# A minibinder for a Streptomyces GIY-YIG nuclease family protein

The target was a GIY-YIG nuclease family protein from Streptomyces.

Target sequence: MNDVAFAIGNFDEETGYRPLHIPDRGHENVVYFILNGNRVKIGTTTHLRNRVRALALAPRNVIACVPGDRRKEDELHARFSELRIGRTEWFAFEDPIADAVNDWHARAIVLRRHANANLFAVPHGA

Starting binder sequence: NEKEKKIKTIEIILKDIEKLIKAIKKLIEKLKNSDDPKIILRKIKNAIKLIEFLIMYIKIIIEELQ

A model of the two together, with the target as the first chain:
């Protein structure tokens, strides 16, 4: 488990989620979900704070983060391909992505940390 | 102490549900004056779904306390 996927503070009014803790340094490779409006970027990095800065966004825009590298990123891009916007790494923020992020946050509260390995876990009754 | 941890977890979940309800009320106020309701409605829908997941986890914890 990496320490990037740690919710802090109150719910953010723009994203609807608690902000995640993002280290000031490099970290193990992660696959991030960065929300901007109705679009979410799914990418990989070892320096998430720098990635957010390069996008001219704020740390609060990171709505989920899971362990993984390019292989995991490719899996997620393929899984959510119907929501992909052109050939970019941006996707429409709709179901099933939204459901996965919501379940991830709910599990993080129950486990007192984010359920960082299982964005693809089936929520109850799915 | 396992029982106490589970009860504390339920209390934390309930506080989060309360905060989500307050956030939904604020979003409803914004909806009254919004020219672009689609984003606000999406946020409300997602907040409701998160509450549904949280309630489901409370039920699971209650079953574990038996």
């Amino acid at each position: 488990m990496n320490d990037v996927a740690f919710a802090i503070g109150n719910f953010d009014e723009e994203t609807g989620y608690r902000p995640l803790h993002i280290p000031d340094r490099g970290h193990e490779n992660v696959v991030y979900f960065i929300l901007n409006g109705n679009r979410v970027k799914i990418g990989t990095t070892t320096h998430l704070r720098n990635r957010v800065r390069a996008l001219a966004l704020a740390p609060r825009n990171v709505i989920a983060c899971v362990p993984g590298d390019r292989r995991k990123e490719d899996e997620l891009h393929a899984r959510f391909s119907e929501l992909r916007i052109g050939r970019t790494e941006w996707f429409a923020f709709e179901d099933p992505i939204a459901d996965a992020v919501n379940d991830w946050h709910a599990r993080a509260i129950v486990l007192r940390r984010h359920a960082n390995a299982n964005l693809f876990a089936v929520p109850h009754g799915a | 102490n396992e029982k106490e941890k589970k009860i504390k977890t339920i209390e934390i979940i309930l506080k989060d549900i309360e905060k989500l309800i307050k956030a939904i009320k604020k979003l409803i106020e914004k909806l009254k004056n919004s020219d672009d309701p689609k984003i606000i409605l999406r946020k409300i829908k997602n907040a409701i779904k998160l509450i549904e997941f949280l309630i489901m986890y409370i039920k699971i914890i209650i079953e574990e306390l038996q």

All structures and changes in binding described here were predicted by computation, and none was measured.

## Contacts along the binder's two helices

Step 1 made the mutation I13->R in helix 1 of the starting binder, the initial reference. The isoleucine had rested against target V110. The predicted effect on binding, judged against the reference, was a reduction. The variant could not be placed reliably, perhaps because a long, charged side chain suited this nonpolar contact poorly, and I13 stayed.

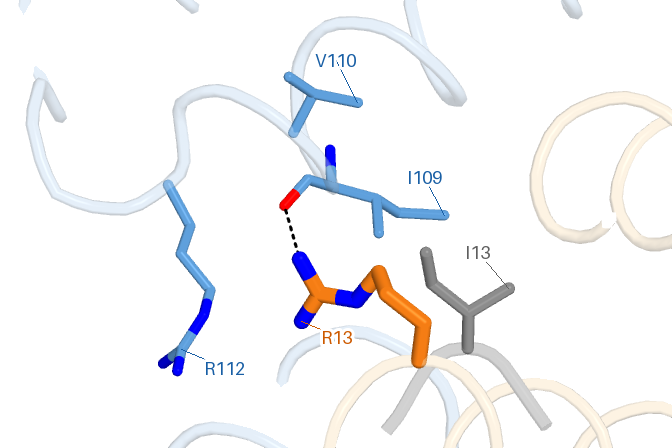
Binder I13->R near target I109, V110 and R112, with the old side chain gray, the new one orange and target residues blue. Dashes in these pictures mark polar contacts in a single prediction; the text goes by what most predictions agree on, which may be fewer bonds.

Step 2 introduced N46->F in helix 2, where the asparagine had only grazed target Y17, F93, A98 and N102. Following the mutation, the modelled complex showed essentially unchanged binding. The phenylalanine met target I8, F11, N102, H105, A106 and I109, but with the binder sitting differently, which suggested that the ring did not fit the original arrangement. The reference was retained.

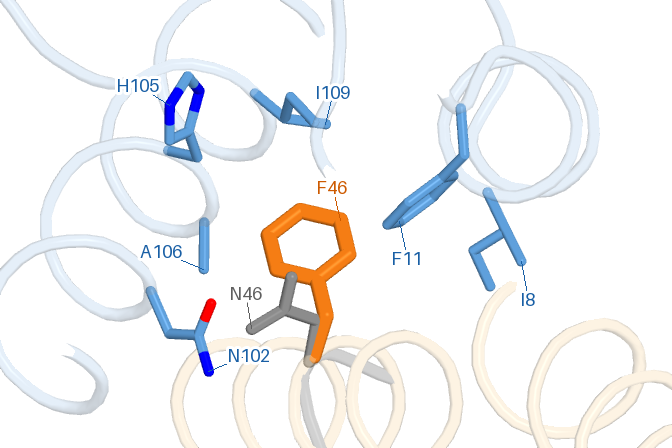
N46->F with target I8, F11, N102, H105, A106 and I109, the old binder laid onto the new pose.

Step 3, K49->N, replaced a helix 2 lysine that formed salt bridges with target D95 and D99. The variant was predicted to be strongly affinity-lowering and was discarded. No dependable binding arrangement emerged. Asparagine, short and uncharged, probably could not satisfy the acidic pair.

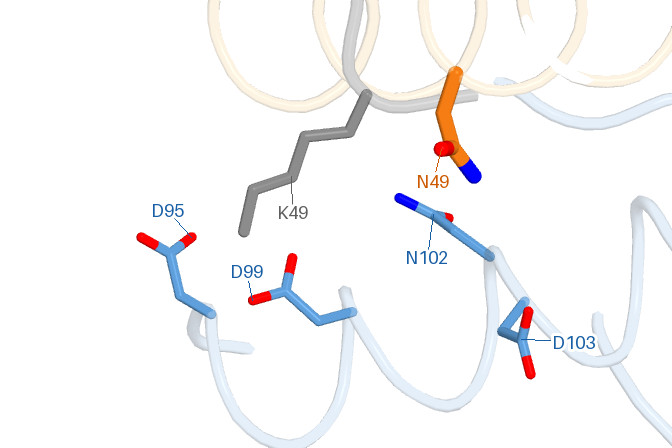
K49->N with target D95, D99, N102 and D103.

Step 4 combined K19->E + F53->L. Binder K19 had brushed target N10 and R18, while F53 had lain against target N102, D103 and A106. The pair favored binding in the prediction, and the variant became the reference. Binder E19 now touched target F11, and L53 kept target N102 and A106, although binder Y57 lost its hydrogen bonds to target D103 and R107. The smaller leucine may have fitted the target helix more easily, but neither mutation was tested alone.

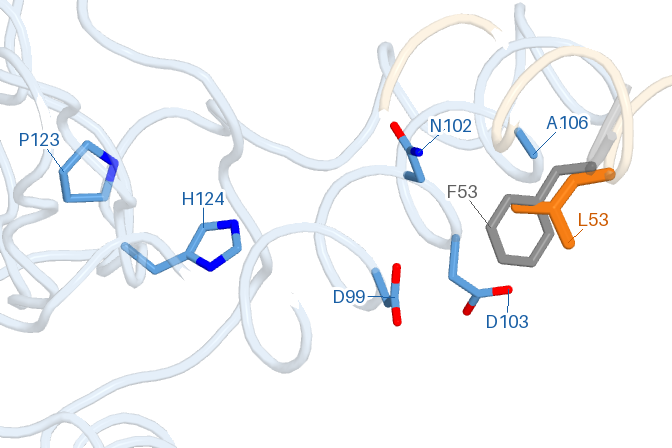
F53->L with target D99, N102, D103 and A106.

## Around target F11 and A106

Step 5 made D16->E in helix 1, where the aspartate had formed a salt bridge with target R18 and touched I109. With the mutation applied, predicted binding was enhanced, and E16 was carried forward. The glutamate kept both contacts and added target F11, while binder T9 gained target V110 and binder K43 gained target T15. The extra methylene probably let the side chain reach the aromatic ring without giving up the charge pair.

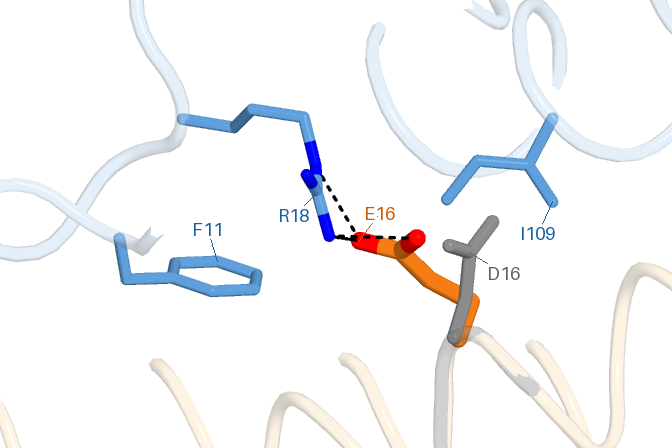
D16->E with target F11, R18 and I109.

Step 6, E19->P, replaced the binder glutamate leaning on target F11. The computed effect on binding was about neutral, and the reference stood. Proline made only a glancing contact with target G9, suggesting that the glutamate's contact had contributed little.

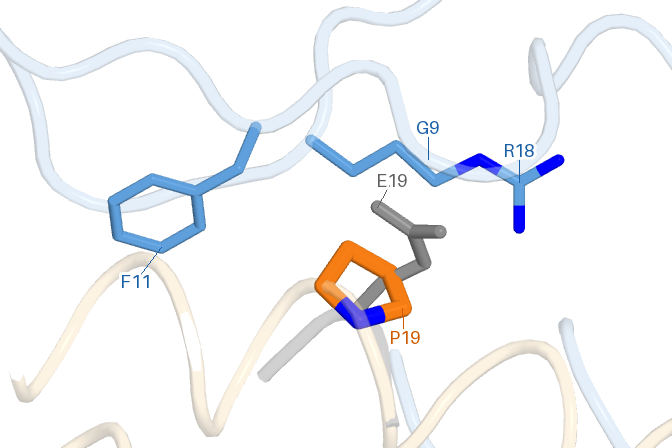
E19->P with target G9, F11 and R18.

Step 7 introduced L50->H in helix 2, where the leucine had nestled against target N102, H105 and A106. Afterward, the modelled complex showed severely impaired binding, so L50 stayed. Histidine retained only target A106, and binder L54 lost target I109. A flat, polar ring was probably a poor substitute for an aliphatic side chain between the helices.

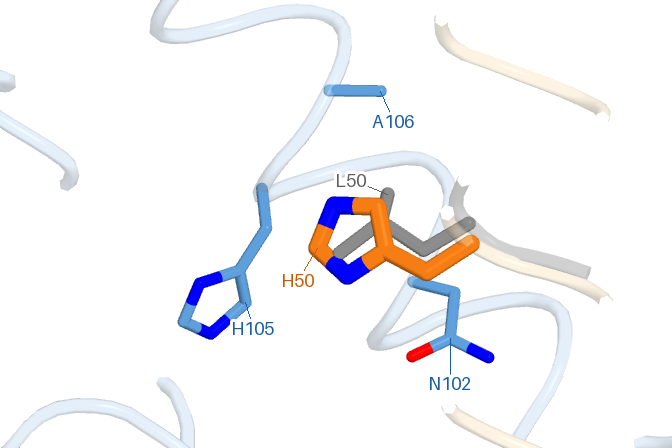
L50->H with target N102, H105 and A106.

Step 8, E19->Y, returned to the binder glutamate beside target F11. The variant was predicted to be roughly affinity-preserving and was not adopted. Tyrosine scarcely reached target G9, and binder L20 lost its contact with target F11. Taken with the proline result, this pointed to a tolerant position at the rim of the interface.

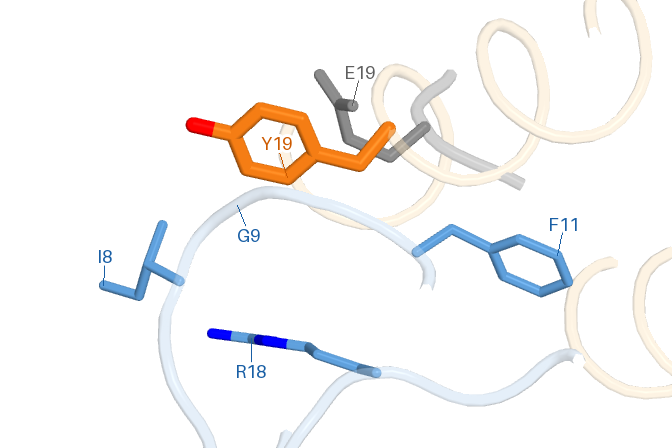
E19->Y with target I8, G9, F11 and R18.

## The polar stretch of helix 2

Step 9, K43->Y, removed a binder lysine that hydrogen-bonded to the backbone of target E13 and E14 and touched T15. The mutation strongly disfavored binding in the prediction and was dropped. The binder's placement became uncertain. This target loop likely needed a flexible, positively charged hydrogen-bond donor, a role that a rigid phenol could not fill.

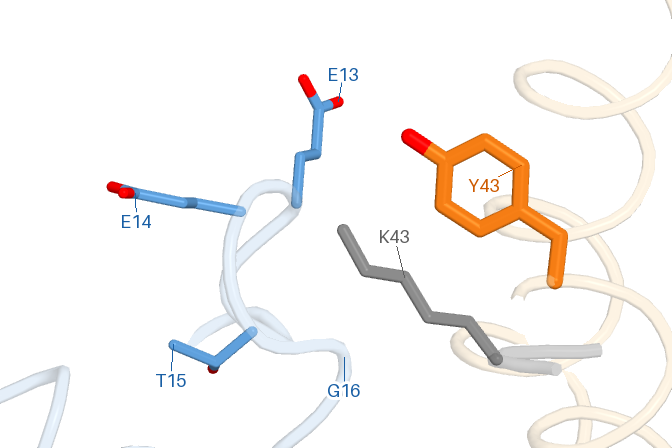
K43->Y with target E13, E14, T15 and G16, the variant laid onto the earlier design's pose.

Step 10, K49->Y, again replaced the lysine bridging target D95 and D99. With tyrosine in place, expected binding was greatly reduced, and K49 stayed. No trustworthy complex was obtained. Since small and large neutral residues had both fared badly, positive charge seemed to be the requirement.

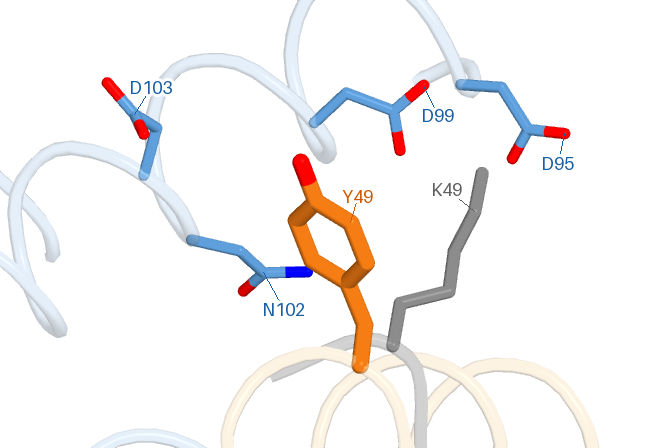
K49->Y with target D95, D99, N102 and D103.

Step 11 made N46->M at a binder residue that, in the current reference, had a backbone hydrogen bond to target N102. The predicted effect was a reduction in binding, and N46 was kept. Methionine preserved that bond and lay against target Y17, F93, A98, V101 and N102, but binder K43 lost its hydrogen bond to the target E13 backbone. As with phenylalanine, added bulk may have gained contacts at the cost of disturbing others.

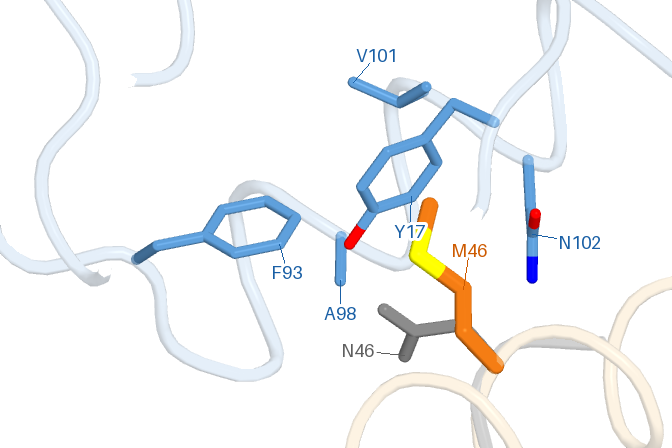
N46->M with target Y17, F93, A98, V101 and N102.

## Helix 1, from target E13 to R112

Step 12, A23->L, enlarged a binder alanine that touched target F11. Following the mutation, the modelled complex showed improved binding, and the variant became the reference. Leucine reached target F11, E13 and G16, although binder K43 lost its contact with target T15. The larger side chain probably covered loop surface that alanine had left open.

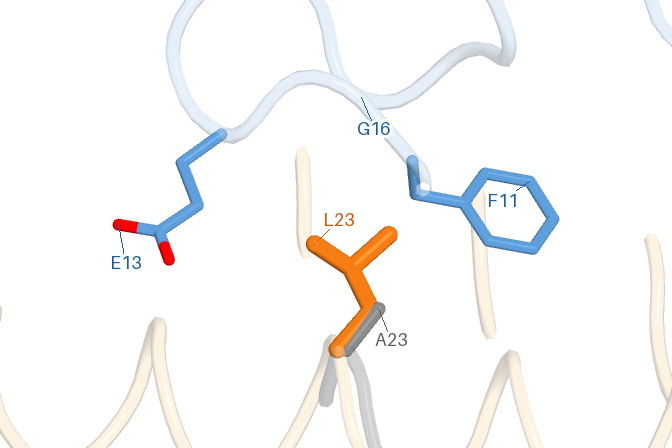
A23->L with target F11, E13 and G16.

Step 13 combined K5->E + E16->D. Binder K5 had made a backbone hydrogen bond to target R112, and E16 had engaged target F11, R18 and I109. The variant was predicted to be affinity-lowering and was set aside. Binder E5 formed a salt bridge with target R113, but D16 no longer reached target F11, and binder K30 lost its packing against target E13. Step 5 made the shorter acid a plausible cause, though the share of K5->E remained unknown.

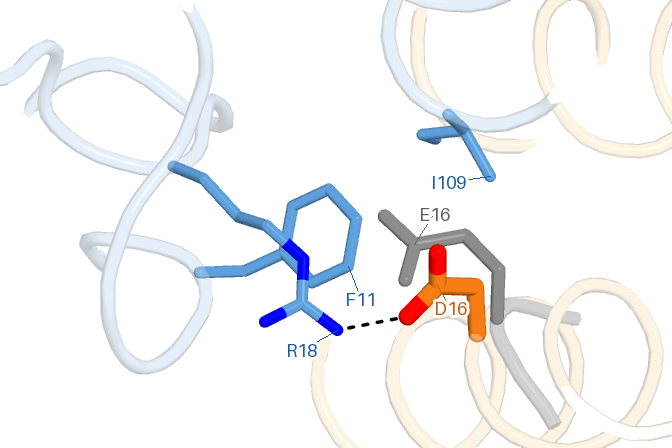
E16->D with target F11, R18 and I109.

Step 14, I12->D, replaced a binder isoleucine lying against target R112. The mutation disfavored computed binding, and I12 stayed. Aspartate formed a salt bridge with that arginine, but binder K5 lost its backbone hydrogen bond to it, and binder R42 lost its salt bridge and packing with target E94. The new charge pair apparently did not repay these losses and that of the nonpolar contact.

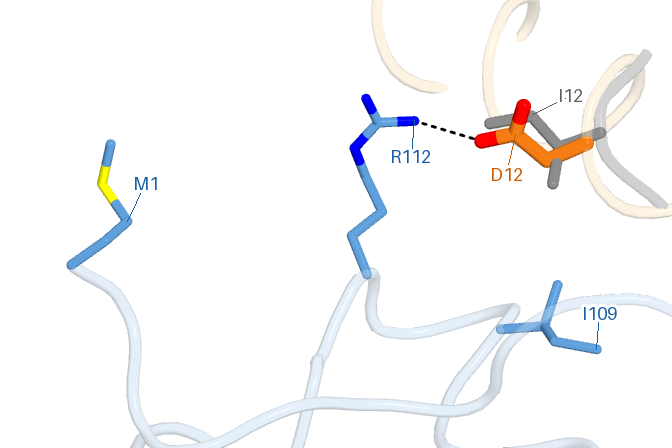
I12->D with target M1, I109 and R112.

Step 15, I12->S + E16->D, altered the isoleucine against target R112 and the glutamate spanning target F11, R18 and I109. With both applied, predicted binding was sharply reduced, and neither was kept. Serine hardly reached target R112, aspartate lost target F11, and binder K5 lost its backbone hydrogen bond. The two shortenings may have compounded each other, although the serine was never tested alone.

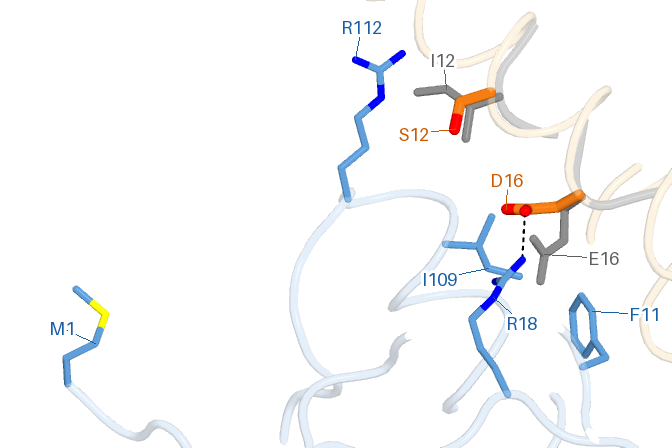
I12->S + E16->D with target M1, F11, R18, I109 and R112.

## Helix 2 against the target loops

Step 16 made K43->R, where the binder lysine had touched target E14 and hydrogen-bonded to the backbone of target E13 and E14. Judged against the reference, the predicted effect was an improvement, and the mutation was kept. Arginine bonded to the backbone of target E14, T15 and G37 and rested on T15, although binder K5 lost its bond to target R112 and binder R42 its salt bridge to target E94. Unlike tyrosine, arginine kept the charge, and its branched donor group probably helped by spanning two loops.

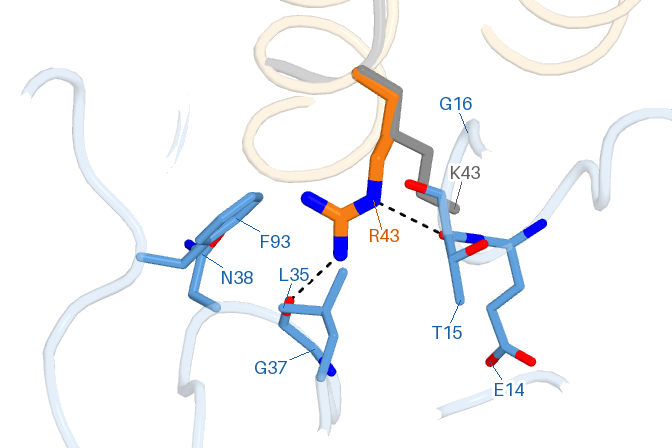
K43->R with target E14, T15, G16, L35, G37, N38 and F93.

## The whole interface

The best design carried D16->E + K19->E + A23->L + K43->R + F53->L. It was predicted to bind far better than the starting binder, with a confidently modelled interface.

Final binder sequence: NEKEKKIKTIEIILKEIEELIKLIKKLIEKLKNSDDPKIILRRIKNAIKLIELLIMYIKIIIEELQ

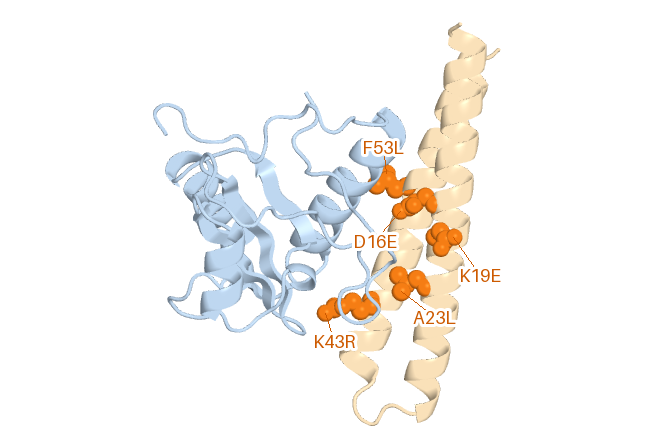
The final complex, with the target pale blue, the binder pale orange and side chains that differ from the start as orange spheres.

On binder helix 2, the predictions favored lysine at 49 facing target D95 and D99, arginine at 43 bonding to the target's loop backbone, and leucine at 50 against target N102 and A106. On helix 1, they favored isoleucines at 12 and 13 against target R112 and V110, a glutamate at 16 long enough to reach both target R18 and F11, and leucine at 23 over the target's F11 loop. Binder position 19 was tolerant, and leucine at 53 was supported only as part of a pair.

The predictions argued against neutral replacements at binder positions 43 and 49, polar or charged residues at 12, 13 and 50, and a shorter acid at 16. Extra bulk at 46 brought new contacts but no predicted gain.